Substitutions at the interface of a nanobody and UreE

The target is UreE from Fredinandcohnia, an accessory protein of a family that helps deliver nickel to urease. The sequence used may represent only one domain. The site spans a short helical stretch and the neighbouring strands and loops, where aliphatic side chains lie among many charged ones.

Target sequence: MIIEKVLTNIEEMDRSEIEKRHIEKVYLESSHLVKRIQRVKTDHGKEIGIRLKEARDLEAGDVLYMDDKNMIVIDVLSDDLLVISPQNIKEMGTIAHQLGNRHIPAQFEDENMLVQYDYLIEELLQQLEIPYKREDRKVKQAFRHIGHSHG

Starting nanobody sequence: QVQLVESGGGVVQPGRSLRLSCAASGSLSNILSMGWYRQAPGKQRELVASISIELGETNYADSVKGRFTISRDNSKNTMYLQMNSLKPEDTAVYYCYAIALDRRGSDGPWIDLYWGQGTQVTVSS

Residues are numbered sequentially along each chain, without an antibody numbering scheme. All structures are computed, and every effect comes from comparing modelled interfaces rather than from measurement.

In the starting model, the nanobody's CDR1 and CDR2 loops meet the target around Arg15 and Glu19, its framework Tyr37 touches target His22 and His44, and CDR3 reaches from target Ile10 across to Lys138. Each step alters the nanobody and is compared with the incumbent, the best design so far.

The first step makes Leu32→Asn in CDR1, and the variant is predicted to bind far more weakly. The leucine rests against target Arg15, Ile18 and Glu19, whereas the variant cannot be placed reliably. A short polar amide is probably a poor partner for the isoleucine and the hydrocarbon stems of the two charged residues.

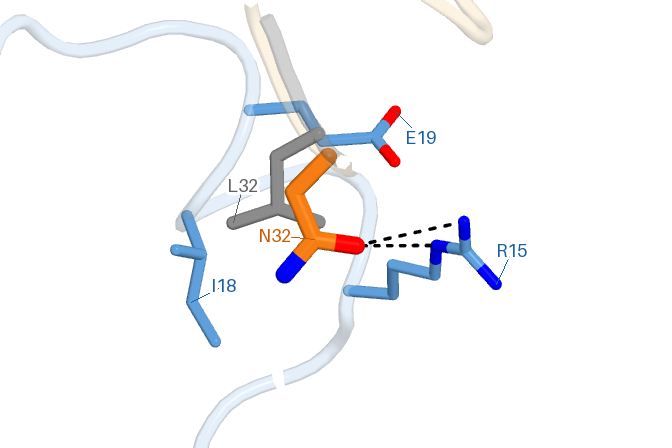
Leu32→Asn beside target Arg15, Ile18 and Glu19, with the old side chain gray, the new one orange and target residues blue. Dashes in these pictures mark polar contacts in a single prediction; the discussion ignores those that don't recur across predictions.

For Trp110→Leu in CDR3, the predicted outcome is a loss. The indole ring lies against target Ala60, Lys138 and Val139. Leucine offers less surface, which may matter in this setting, but the variant's model is too uncertain to show which contacts survive.

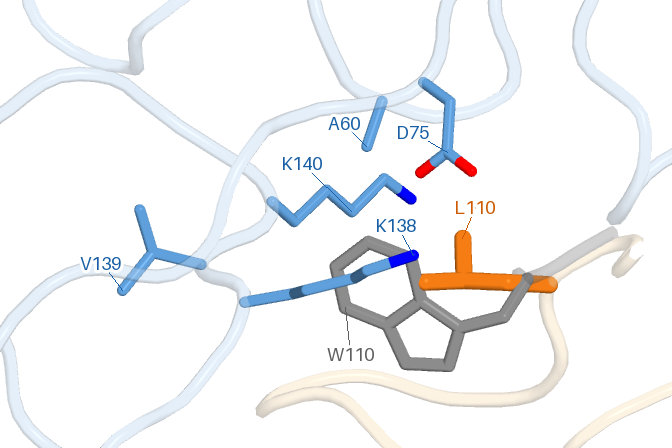
Trp110→Leu with target Ala60, Asp75, Lys138, Val139 and Lys140.

Swapped into the incumbent together, Pro109→Trp and Asp112→Tyr in CDR3 severely impair predicted binding. The proline sits against target Ile10 and Glu11, and the aspartate lies near the like charge of target Asp75. Any relief of that repulsion is not enough, and without a dependable model neither aromatic can be singled out.

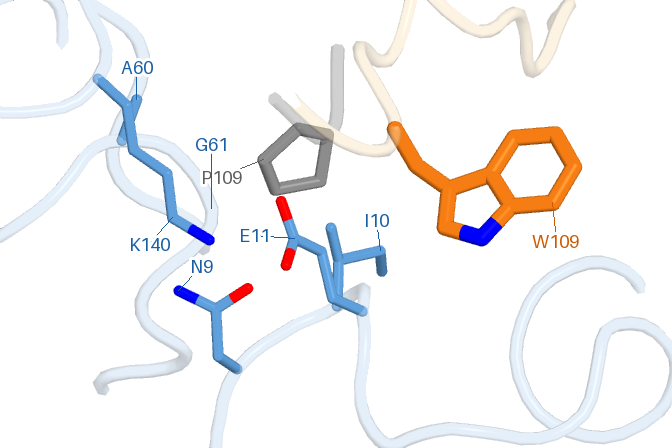
Pro109→Trp near target Ile10, Glu11, Ala60 and Lys140.

The Ser52→Thr variant, altered in CDR2, is expected to bind about as well as the incumbent. Threonine touches target Glu19 as serine does, although the backbone hydrogen bonds from nanobody residues 53 to 55 to that glutamate disappear. The contacts do not explain why this costs so little.

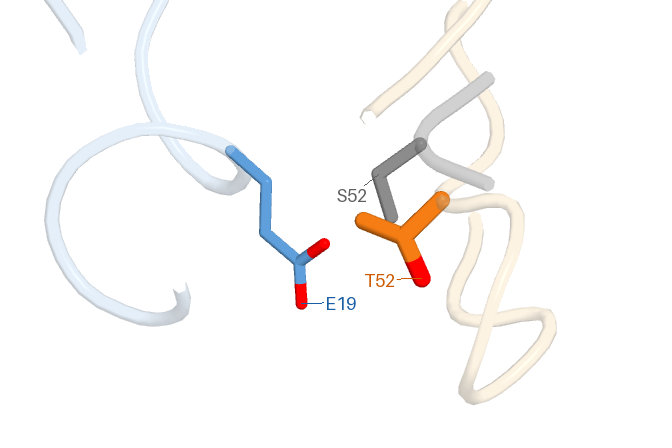
Ser52→Thr beside target Glu19.

With Ile111→Leu in CDR3, the computed outcome is a large gain. Isoleucine contacts target Ile10, Ile23 and Lys25. Leucine keeps both isoleucines and the backbone hydrogen bond to Lys25, and also reaches target Ile18 and Val73. Nearby, nanobody Pro109 gains a backbone hydrogen bond to target Lys140, and Trp110 meets target Val76. Moving the branch one carbon outward apparently fits this hydrophobic patch better and lets the loop settle. The variant becomes the incumbent.

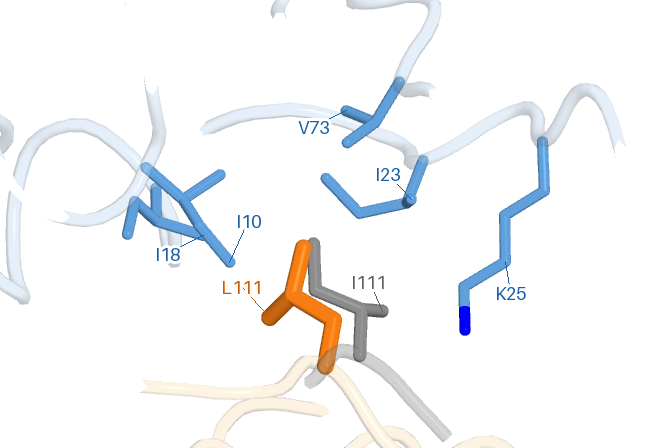
Ile111→Leu among target Ile10, Ile18, Ile23, Lys25 and Val73.

Introducing Glu54→Lys in CDR2 with Asp107→Asn in CDR3 impairs predicted binding. Glu54 forms a salt bridge with target Arg15, though it also lies near target Glu19, and lysine replaces that bridge with two neighbouring positive charges. Asn107 turns an unfavourable approach to target Glu109 into a hydrogen bond. The charge reversal looks the likelier cause, but it is not tested alone.

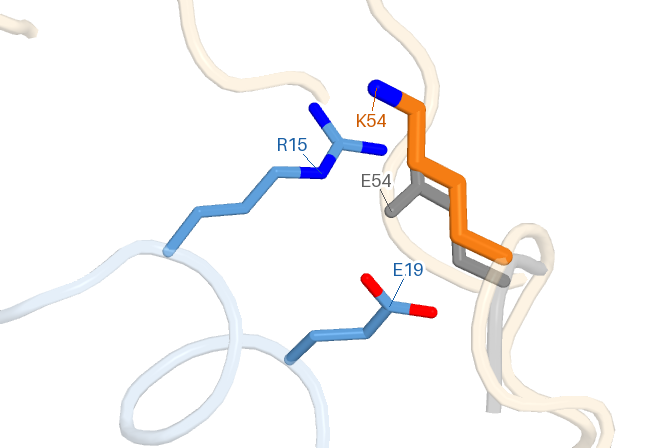
Glu54→Lys with target Arg15 and Glu19.

The variant carrying Tyr97→Phe and Leu113→Gly, at the two ends of CDR3, is predicted to bind much more weakly. Tyr97 only grazes target His22, as Leu113 does target Lys25, Tyr27 and Asp43. Such light contacts hardly account for the result, and the variant has no trustworthy placement. Glycine may loosen the loop. Neither substitution is kept.

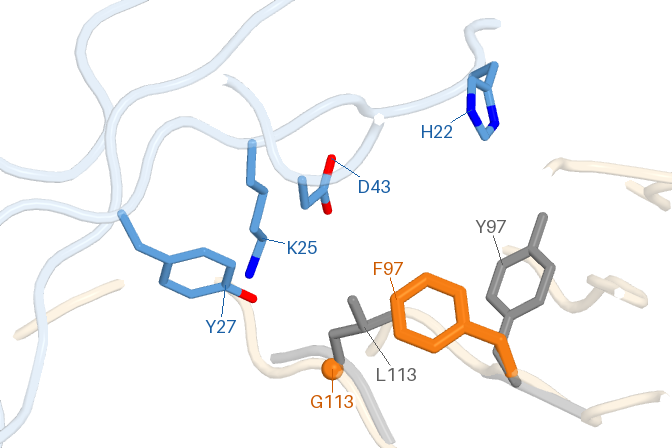
Tyr97→Phe and Leu113→Gly, laid onto the earlier design's pose, with target His22, Lys25, Tyr27 and Asp43.

For Trp110→Phe, the modelled outcome is a large loss. The tryptophan now spans target Ala60, Val76, Lys138, Val139 and Lys140, of which phenylalanine retains only Ala60 and Lys138. Nanobody Pro109 also loses its bond to target Lys140, and Tyr37 leaves target His22. Aromatic character alone therefore seems insufficient.

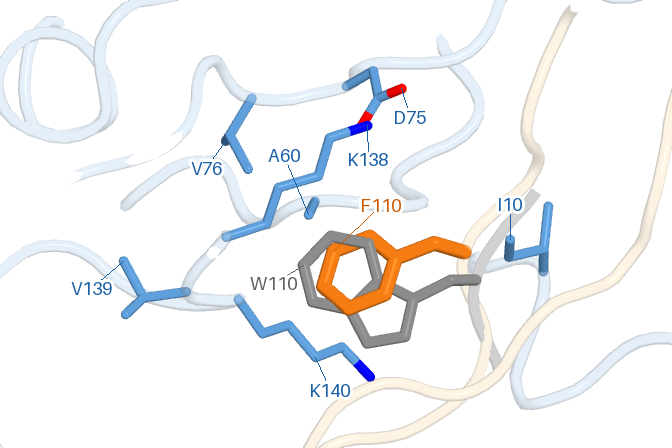
Trp110→Phe with target Ala60, Val76, Lys138, Val139 and Lys140.

Placed in the incumbent, Asn30→Tyr in CDR1 and Ile53→Tyr in CDR2 sharply reduce predicted binding. Residue 30 merely brushes target Arg15 before and after. Residue 53 loses its backbone hydrogen bond to target Glu19 and only skims that residue and Arg15. The rings add bulk without finding a surface to cover, though their separate effects are unknown.

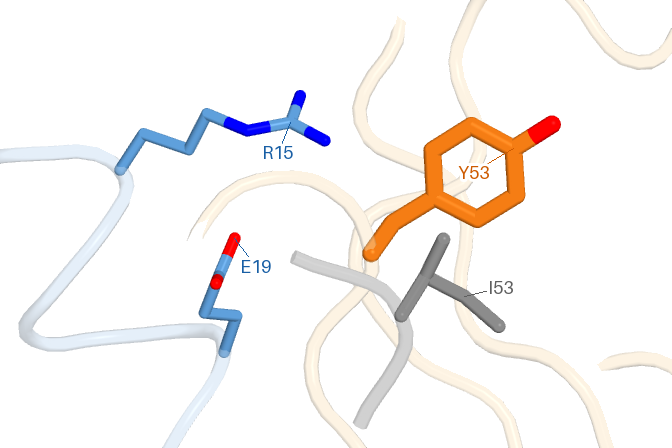
Ile53→Tyr near target Arg15 and Glu19.

Taken together, Pro109→Ser and Trp110→Leu give a variant expected to bind much as the incumbent does. Leu110 touches just target Asp75 and Lys138. Ser109 gives up the bond to target Lys140 but hydrogen bonds to target Glu11, while nanobody Arg103 bonds to the backbone of target Ile10, Glu11 and Met13. These polar contacts plausibly offset the lost packing, so tryptophan is not indispensable in every context. The incumbent stays.

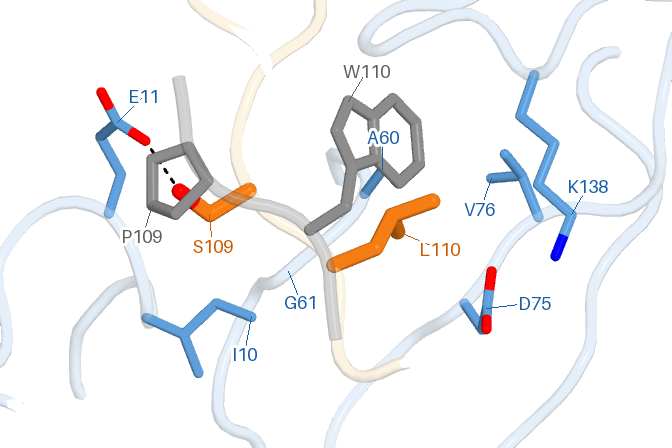
Pro109→Ser and Trp110→Leu with target Ile10, Glu11, Asp75 and Lys138.

The predicted outcome for Ile99→Leu with Leu113→Asp, both in CDR3, is a gain. Residue 99 lies against target Ile23 in either form. Where Leu113 makes only glancing contact, aspartate forms a salt bridge with target Lys25 and a hydrogen bond with target Tyr27, despite the nearby target Asp75. Elsewhere, nanobody Arg103 bonds to the backbone of target Met13, while Tyr37 loses target His22 and Leu111 loses target Ile18. The new polar pairing is an attractive explanation, but neither substitution is isolated. Both are carried forward.

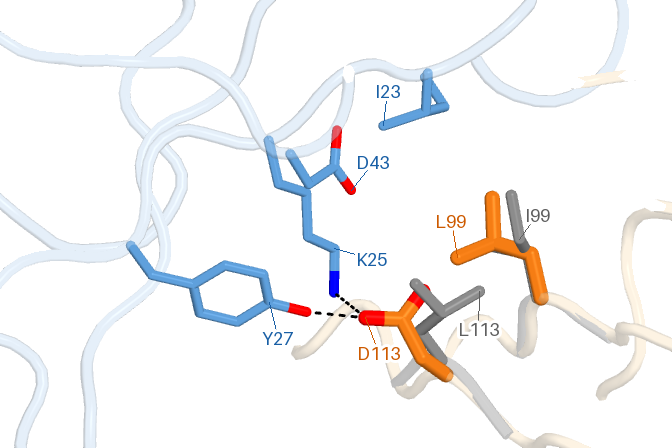
Ile99→Leu and Leu113→Asp with target Ile23, Lys25, Tyr27 and Asp43.

Applied to this incumbent, Asn59→Lys in CDR2 and Arg103→Gly in CDR3 greatly weaken predicted binding. Lys59 presses more closely on target His22 than asparagine does and hydrogen bonds to target Asn70. Gly103, however, loses the arginine's bond to the Met13 backbone and has no stable contact. That loss, or added loop flexibility, may outweigh the lysine's new contacts.

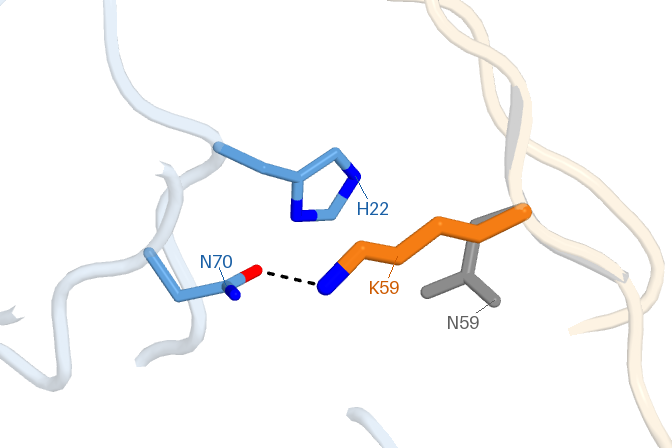
Asn59→Lys with target His22 and Asn70, the old binder laid onto the new pose.

The variant combining Trp110→Tyr and Leu111→Trp is predicted to bind far more weakly. It alters both the broad contact from target Ala60 to Lys140 and the leucine lodged against target Ile10 and Val73. No reliable arrangement emerges, so a shortfall in size at 110 and crowding at 111 remain conjectures.

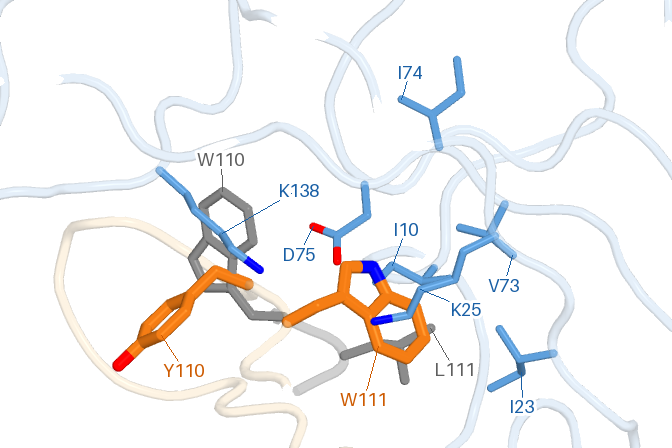
Trp110→Tyr and Leu111→Trp near target Ile10, Ile23, Lys25, Val73 and Lys138.

For Asn30→Ser with Glu54→Pro, the computed result is a heavy loss. Residue 30 remains marginal to target Arg15. Proline touches target Glu19 but forfeits both the salt bridge to Arg15 and the backbone hydrogen bond to Glu19, consistent with its lack of charge and of an amide hydrogen. Nanobody Ser52 and Ile53 also lose their hold on that glutamate, suggesting a disturbed CDR2.

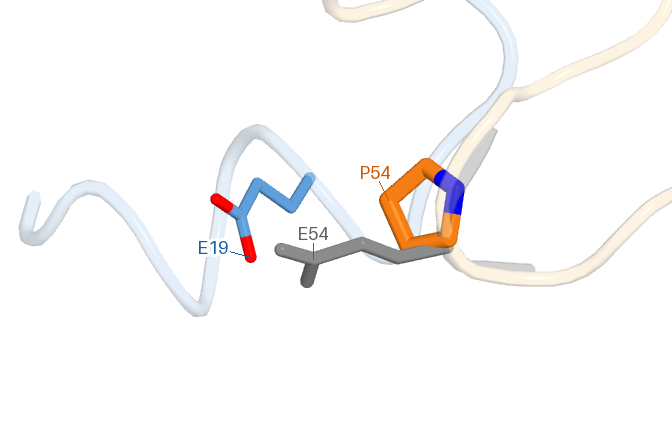
Glu54→Pro beside target Glu19, the old binder laid onto the new pose.

Swapping in Leu32→Tyr and Pro109→Lys strongly impairs predicted binding. Tyr32 leaves target Arg15 and Ile18, contacting target Glu19 and Ile23 and bonding to the backbone of target Arg21. Lys109 keeps none of the proline's contacts with target Ile10, Glu11 and Lys140. The whole nanobody shifts, and new framework contacts with target Asp43 apparently fail to compensate. Either substitution could drive the movement.

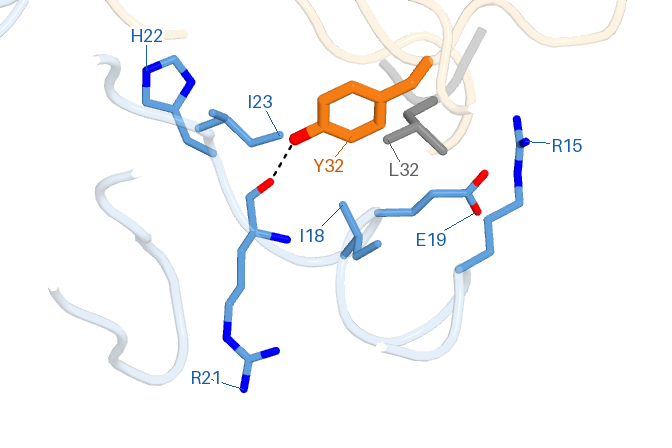
Leu32→Tyr with target Arg15, Ile18, Glu19, Arg21 and Ile23.

The variant with Ser52→Val in CDR2 and Gly105→Arg in CDR3 is predicted to bind more strongly. Residue 52 moves from target Glu19 to lie against target Arg21 and His22, and Arg105 reaches the backbone of target Lys138, where glycine has no lasting contact. CDR1 rearranges, with Ser29 and Asn30 bonding to target Arg15 in place of Ile31, and Leu32 leaving Arg15 and Ile18. Framework Leu47 meets target His44. The gain belongs to the pair, and both substitutions are retained.

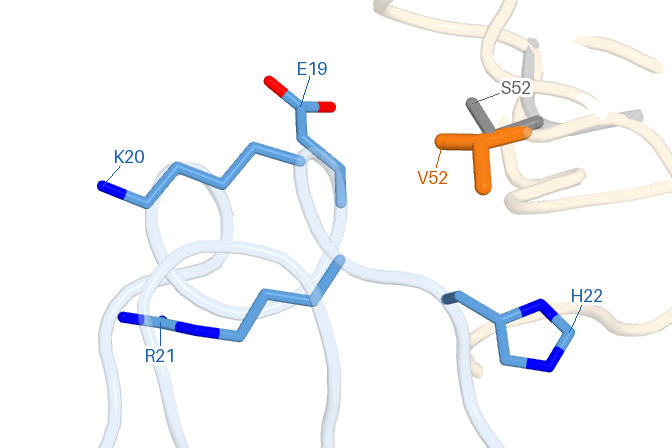
Ser52→Val with target Glu19, Lys20, Arg21 and His22, the old binder laid onto the new pose.

This last variant is the best overall. It carries Ser52→Val, Ile99→Leu, Gly105→Arg, Ile111→Leu and Leu113→Asp, has a confidently modelled interface, and is predicted to bind far better than the starting nanobody.

Final nanobody sequence: QVQLVESGGGVVQPGRSLRLSCAASGSLSNILSMGWYRQAPGKQRELVASIVIELGETNYADSVKGRFTISRDNSKNTMYLQMNSLKPEDTAVYYCYALALDRRRSDGPWLDDYWGQGTQVTVSS

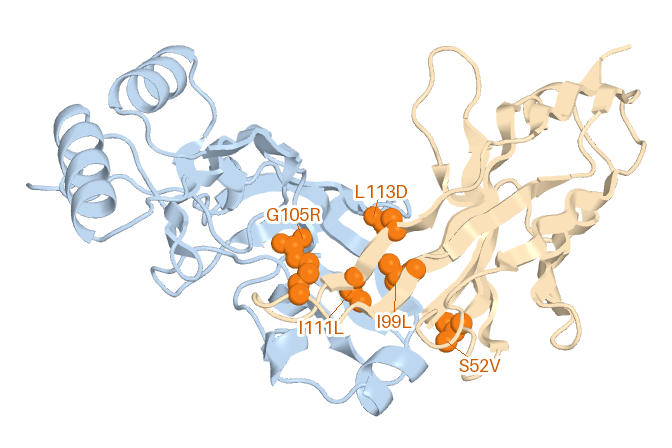
The final complex, with the target pale blue, the nanobody pale orange and side chains that differ from the start as orange spheres.

Against this target, the predictions favor a CDR3 anchored by well-fitted hydrophobic side chains. The clearest preference is for leucine over isoleucine at nanobody position 111, against target Ile10 and Val73. Tryptophan at 110 covers the surface from target Ala60 to Lys140, with Pro109 beside it, although serine and leucine at 109 and 110 are a comparable alternative. Leucine at 32 is preferred to asparagine near the target helix.

Around these anchors, the predictions favor an acid at 113 facing target Lys25 and Tyr27, leucine at 99 against target Ile23, valine at 52 against target Arg21 and His22, and arginine at 105 reaching the target backbone, though each is supported only as part of a pair. Glu54 and Arg103 seem worth retaining on similarly paired evidence, even though their earlier bonds to target Arg15 and Met13 are absent from the final model. The models argue against shrinking Trp110 without compensation and, more tentatively, against bulky rings at 32, 53, 109 or 111, lysine or proline at 54, and new glycines in CDR3.